# Modeling a nanobody against an SH3b domain-containing protein

Target, an SH3b domain-containing protein from Alphaproteobacteria (possibly a single domain): MQSLPLACLLATTVGIPFASAQQIVVPSNRTTEVETGCLVRGLDPNGDGFLALRSGPGTGYPQIGSLRNGDAAYIKAPPKERWLYVENGAINGRETTFRGWIYDAWCEFYP

Starting nanobody (VHH): QVQLQESGGGLVQAGGSLRLSCAASGNPYDLPLMGWYRQAPGKEREFVAAITRNGGTAYADSVKGRFTISRDNAKNTVYLQMNSLKPEDTAVYYCASLFANYWGQGTQVTVSS

A model of the two together, with the target as the first chain:
Amino acid sequence: MQSLPLACLLATTVGIPFASAQQIVVPSNRTTEVETGCLVRGLDPNGDGFLALRSGPGTGYPQIGSLRNGDAAYIKAPPKERWLYVENGAINGRETTFRGWIYDAWCEFYP
Amino acid sequence: QVQLQESGGGLVQAGGSLRLSCAASGNPYDLPLMGWYRQAPGKEREFVAAITRNGGTAYADSVKGRFTISRDNAKNTVYLQMNSLKPEDTAVYYCASLFANYWGQGTQVTVSS
Repeated sequence: MQSLPLACLLATTVGIPFASAQQIVVPSNRTTEVETGCLVRGLDPNGDGFLALRSGPGTGYPQIGSLRNGDAAYIKAPPKERWLYVENGAINGRETTFRGWIYDAWCEFYP
Repeated sequence: QVQLQESGGGLVQAGGSLRLSCAASGNPYDLPLMGWYRQAPGKEREFVAAITRNGGTAYADSVKGRFTISRDNAKNTVYLQMNSLKPEDTAVYYCASLFANYWGQGTQVTVSS
């Protein structure tokens, strides 16, 4: 198991069969021109209480972070099925740098 | 530039109610995401509730069912109705426009047992 933080783009330039690093999938239709976001809500306090931030669009991709009710993220591409690519947002009221993929079931979309 | 001003805080007995208001002034035309946060002494600021321009809401688990966030876009005002107050709700409450990074100065809520 490669535990190194290989979230950077360098891993994408090498053949994948031997790269075990966590690599964030960046969609080819990524854009910075639209300011649509996900306000996280509806997470069950008796469940996990968080929304997984994953390295790619699917439950088969590693979790690299988490969001909770009241956190928000900017959506930067059209959805892939029900997975949203996000870059940056607000965690506990603080503007925070991050990127990854979240499932849309707990999103209240804004504006 | 937007200024946010909270009001409605005060001292209340446990089980009581308060309504906080957050008035936006200056050029508040585009406030797509508004929220309430609170900070008790010696603790980090924590999320309470948020509301989108179109009225979608999110709540912290500790307040869900007791607190209600709402907004009146014609008055550029966001409200927090706080019912069934507990001593654990004692904090300074802040109104914020998170993506535009505007924060109010806070209003004290004290819930006595």

The target site comprised strand residues Leu39, Val40, Gly70, Ala72, Ala90, Arg94, Glu108 and Tyr110, and loop residues Arg41, Leu43, Pro45, Asn69, Asn92, Gly93 and Pro111. Numbering runs sequentially along each chain, without an antibody scheme.

All complexes were modeled, so every structure and binding outcome is a prediction, not a measurement. The starting nanobody could not be placed confidently on the target.

## Round 1: N54R and A100G

Together, N54R and A100G were predicted to strengthen binding. The nanobody now took a defined pose, with Arg54 in CDR2 lying against target Pro111 and the backbone of Gly100 in CDR3 hydrogen-bonding to target Glu95. Arginine's long side chain can cover a proline ring, and glycine frees a loop's backbone, but their contributions were not separated. Both were carried forward.

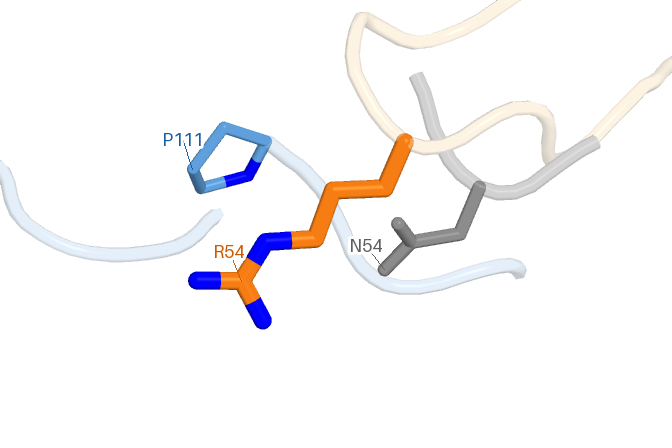
N54R near target Pro111, with the old side chain gray, the new one orange and target residues blue. The close-ups each come from a single predicted structure, whose polar contacts are dashed; only those that persist from model to model count as bonds in the text.

## Round 2: L98Y

L98Y, in CDR3, was computed to be favorable and joined the running best. Leu98 had rested on target Ala90. Tyr98 also covered target Gly70 and Ala72 and hydrogen-bonded to the Gly70 backbone, suggesting that a broad ring suited these small residues. Elsewhere, binder Pro32 met target Pro111, while binder Phe99 left target Ala72.

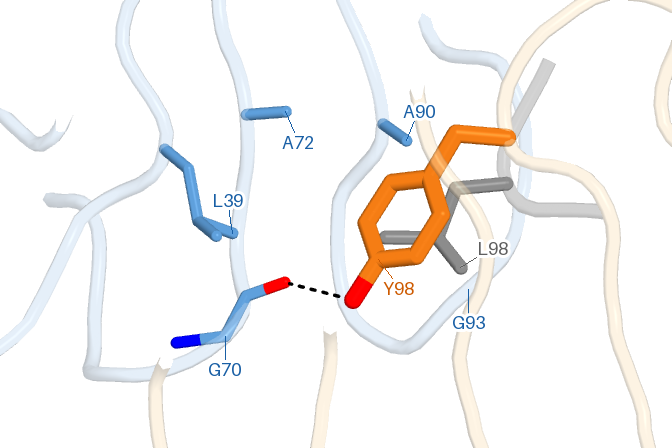
L98Y with target Leu39, Gly70, Ala72, Ala90 and Gly93.

## Round 3: P32I

P32I was predicted to weaken binding sharply and was dropped. Pro32 in CDR1 had sat against target Pro111, whereas the variant had no reliable placement. Both side chains are nonpolar, and the contacts did not explain the loss.

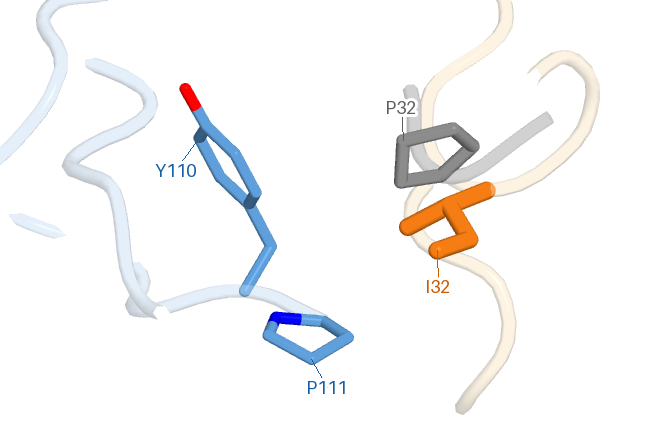
P32I beside target Tyr110 and Pro111.

## Round 4: P32I, L33V and N101K

The combination of P32I, L33V and N101K was predicted to strengthen binding and became the running best. In CDR1, Ile32 kept the contact with target Pro111, while the shorter Val33 retained target Tyr110 but gave up Leu39. In CDR3, Asn101 had touched target Glu95, but Lys101 found no lasting partner.

The pose shifted. The backbones of binder Arg45 and Phe47 now hydrogen-bonded to target Asn92, and that of binder Tyr59 to target Asn69. Bonds from binder Tyr37, Arg45 and Tyr98 to the target backbone, at Gly93, Asn92 and Gly70 respectively, disappeared. The effect of P32I evidently depended on its accompanying changes.

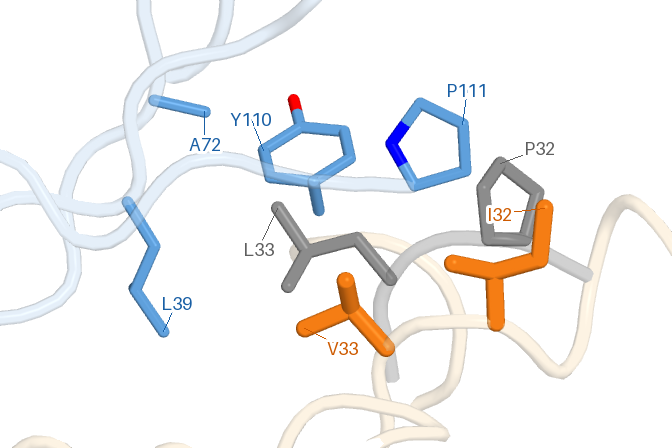
L33V and P32I with target Leu39, Ala72, Tyr110 and Pro111.

## Round 5: G56S and A58S

G56S with A58S was computed to be strongly unfavorable. In CDR2, Gly56 had grazed target Glu108, and Ala58 had nestled against target Leu39 and Arg41. With two serines, the pose became uncertain, perhaps because hydroxyls fitted poorly so close to the target. Neither change was kept.

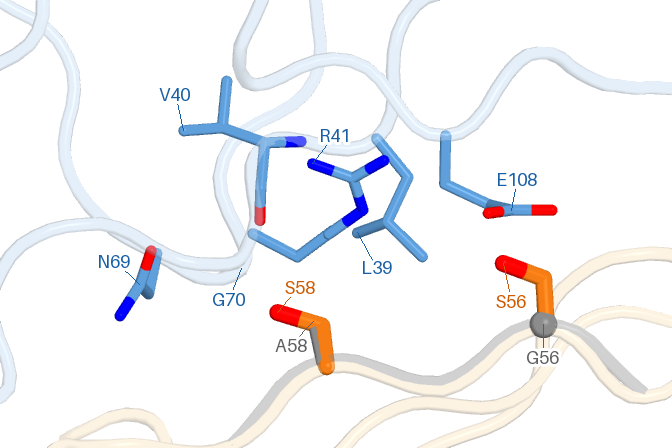
A58S and G56S overlaid on the earlier pose, near target Leu39, Arg41 and Glu108.

## Round 6: A50R

A large drop in binding strength was predicted for A50R. The methyl group of Ala50 in CDR2 had met target Leu39, and arginine left no dependable pose. A long, charged side chain probably could not fit this nonpolar contact, and alanine stayed.

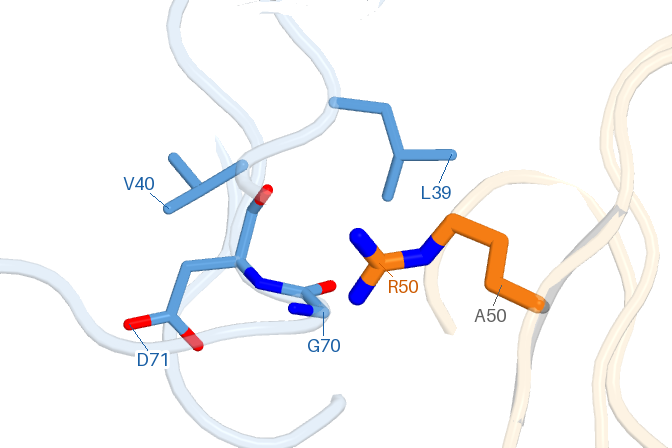
A50R overlaid on the earlier pose, near target Leu39, Val40, Gly70 and Asp71.

## Round 7: G55E and Y98N

G55E and Y98N were jointly computed to be favorable, and both entered the running best. Position 55 in CDR2 made no persistent target contact before or after. Tyr98 by now only brushed target Tyr74 and Tyr110, and Asn98 had no stable partner. The ring had apparently become dispensable after the pose shifted, although the contacts did not account for the gain.

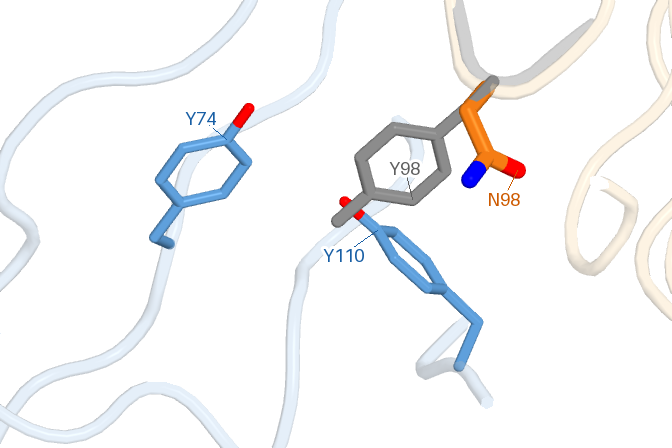
Y98N near target Tyr74 and Tyr110.

## Round 8: A50M

A50M was predicted to weaken binding greatly and was discarded. Where Ala50 had contacted target Leu39, methionine gave no trustworthy pose. Since a nonpolar replacement fared like arginine, size was the likelier problem at this position.

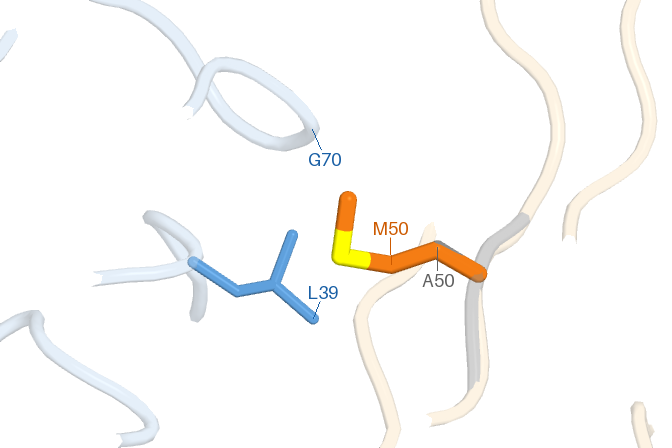
A50M overlaid on the earlier pose, beside target Leu39 and Gly70.

## Round 9: T57A and F99Y

Pairing T57A with F99Y was computed to be highly unfavorable, leaving the running best unchanged. Thr57 in CDR2 had only skimmed target Arg41, but Phe99 in CDR3 had lain against target Leu39, Ala72, Ala90 and Tyr110. The variant could not be placed with confidence. An added hydroxyl may have been costly in that hydrophobic patch, though T57A could also have contributed.

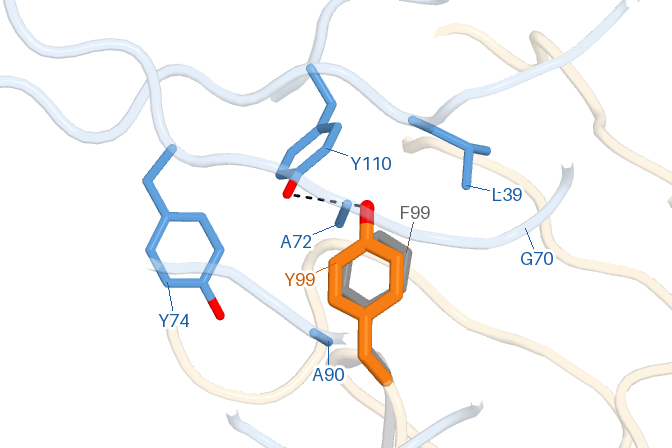
F99Y among target Leu39, Ala72, Ala90 and Tyr110.

## Round 10: A58N

A58N was predicted to weaken binding substantially and was set aside. Ala58 had fitted against target Leu39 and Arg41, and asparagine left the pose unresolved. This single change suggested that the spot tolerated extra bulk or polarity poorly.

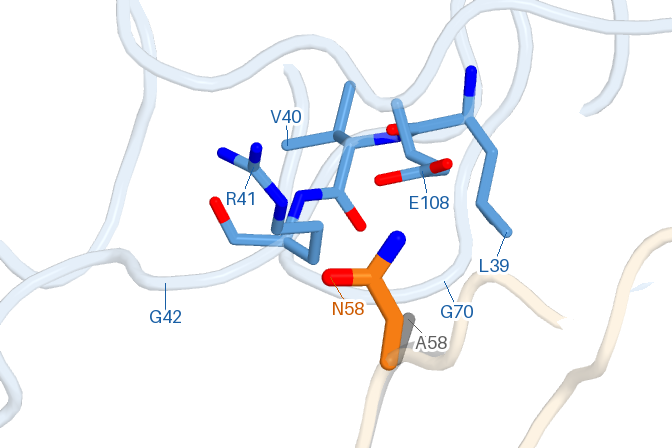
A58N overlaid on the earlier pose, near target Leu39, Val40 and Arg41.

## Round 11: Y59V and F99E

Y59V plus F99E was computed to be very unfavorable, and neither was retained. The nanobody adopted a different pose, in which CDR2 position 59 traded a glancing contact with target Asn69 for one with Asp44. Glu99 formed a salt bridge with target Arg41 and a hydrogen bond to the Gly42 backbone. These polar contacts apparently did not replace the hydrophobic packing of Phe99.

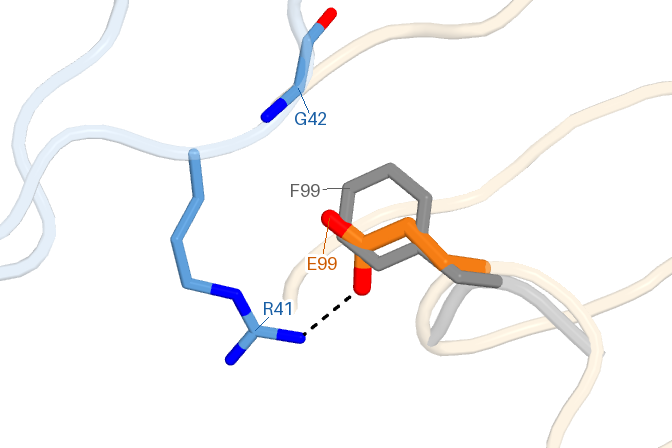
F99E with target Arg41 and Gly42, the old binder overlaid on the new pose.

## Round 12: G56R and Y59R

Much weaker binding was predicted for G56R with Y59R, so the running best stood. Arg56 turned glycine's marginal contact with target Glu108 into packing and a salt bridge. Arg59, like the tyrosine before it, merely grazed target Asn69. The contacts did not explain the decline, but a new charge pair was no guarantee of improvement.

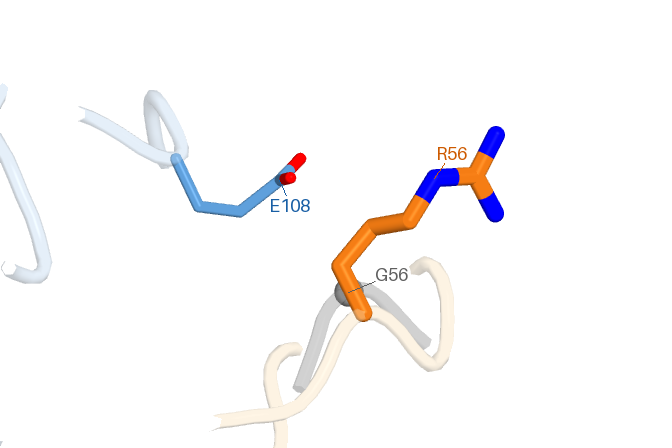
G56R beside target Glu108.

## Round 13: G56N, F99Y and G100N

G56N, F99Y and G100N together were predicted to weaken binding severely and were rejected. Gly56 and Gly100 had lightly touched target Glu108 and Gly93, respectively, while Phe99 had covered the hydrophobic patch. No convincing pose remained. Either the tyrosine hydroxyl or the loss of flexible glycines could have been responsible.

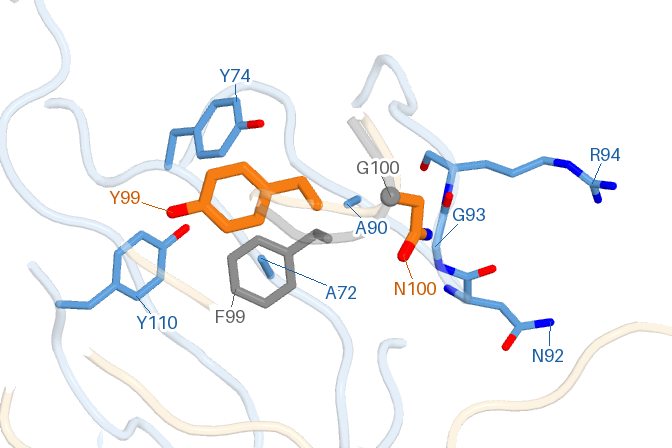
F99Y and G100N overlaid on the earlier pose, near target Ala72, Ala90, Gly93 and Tyr110.

## Round 14: T57I and F99M

T57I with F99M was computed to be markedly unfavorable and went no further. Thr57 had been at the edge of target Arg41 and Phe99 on the patch around target Leu39, but the variant's placement was uncertain. Methionine is hydrophobic but lacks a flat ring, so shape may have mattered too. Its effect was not separated from that of T57I.

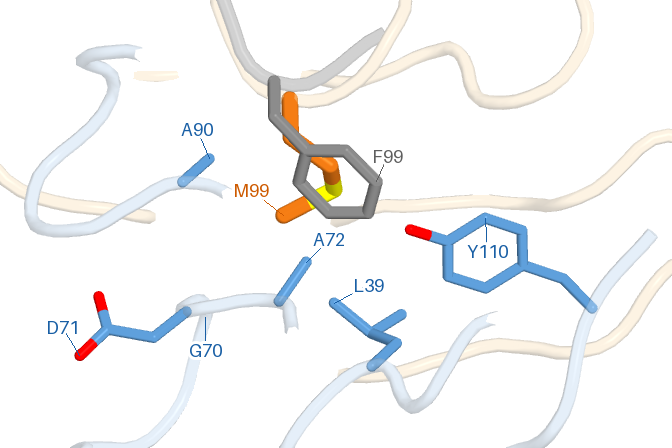
F99M among target Leu39, Ala72, Ala90 and Tyr110.

## Round 15: G56S and A58S

On the newer running best, G56S and A58S were again predicted to weaken binding greatly and were not adopted. This time a pose emerged, with Ser56 against target Glu108. Ser58 kept alanine's contacts with target Leu39 and Arg41 and added hydrogen bonds to the backbone of target Val40 and Gly70. However, binder Ala50 left target Leu39, and binder Asp61 lost its hydrogen bond to target Asn69. The local gains seemed to come at the expense of the surrounding fit.

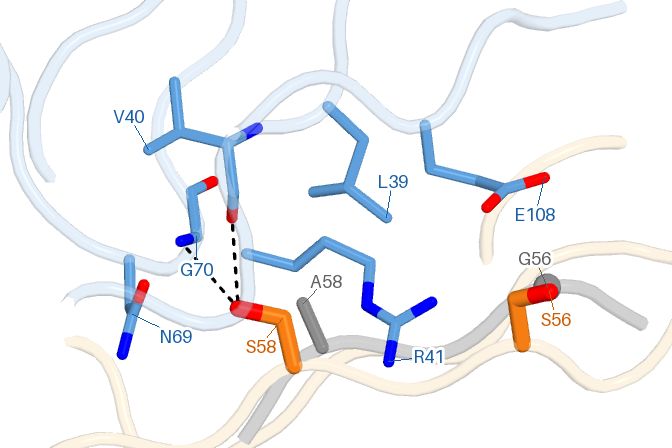
A58S and G56S with target Leu39, Val40, Arg41, Gly70 and Glu108.

## Round 16: T52N, R54H and G56P

The CDR2 changes T52N, R54H and G56P were computed to be strongly unfavorable and were dropped. Thr52 had rested on target Tyr110, while Arg54 and Gly56 had brushed target Pro111 and Glu108. The variant had no credible pose. Losing threonine's methyl group or stiffening the loop with proline might have contributed, but no change was isolated.

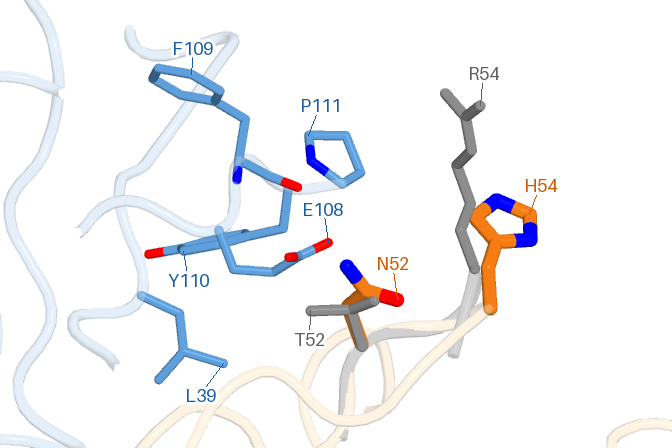
T52N and R54H overlaid on the earlier pose, near target Glu108, Tyr110 and Pro111.

## The final design

The best design overall came from round 7: QVQLQESGGGLVQAGGSLRLSCAASGNPYDLIVMGWYRQAPGKEREFVAAITRREGTAYADSVKGRFTISRDNAKNTVYLQMNSLKPEDTAVYYCASNFGKYWGQGTQVTVSS

It carried P32I, L33V, N54R, G55E, Y98N, A100G and N101K. Its modeled interface was confident, and it was predicted to bind far more strongly than the start.

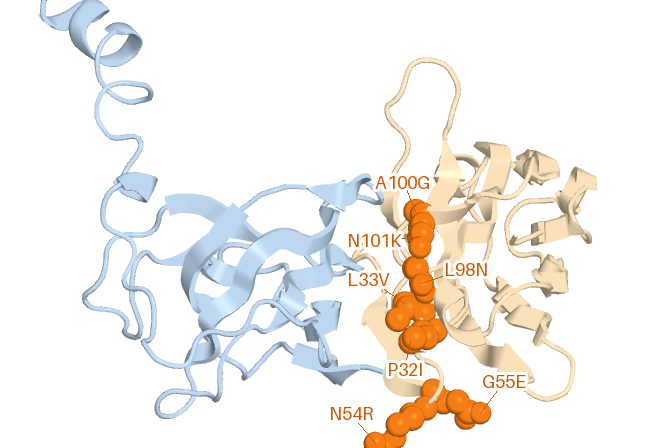
The final complex, with the target pale blue, the binder pale orange and side chains that differ from the start as orange spheres.

## What this target wants from a binder

The predictions favored a nonpolar aromatic ring, binder Phe99, over target Leu39, Ala72, Ala90 and Tyr110, although every replacement was tested alongside other changes. They also favored small alanines at binder positions 50 and 58, both against target Leu39. Compact binder side chains covered the target's C-terminal end, with Val33 and Thr52 on Tyr110 and Ile32 on Pro111.

The nanobody framework carried much of the rest. Its Tyr37, Phe47 and Trp103 provided aromatic packing across target Asn69, Gly70, Asn92 and Gly93. The backbones of binder Arg45 and Phe47 hydrogen-bonded to target Asn92, and binder Asp61 lay on target Pro45 while bonding to Asn69.

The predictions argued against bulk at binder position 50, larger or polar residues at 58 and, less conclusively, replacing Gly56 or Phe99. Above all, they favored preserving close, mostly nonpolar packing over trading it for new salt bridges or hydrogen bonds.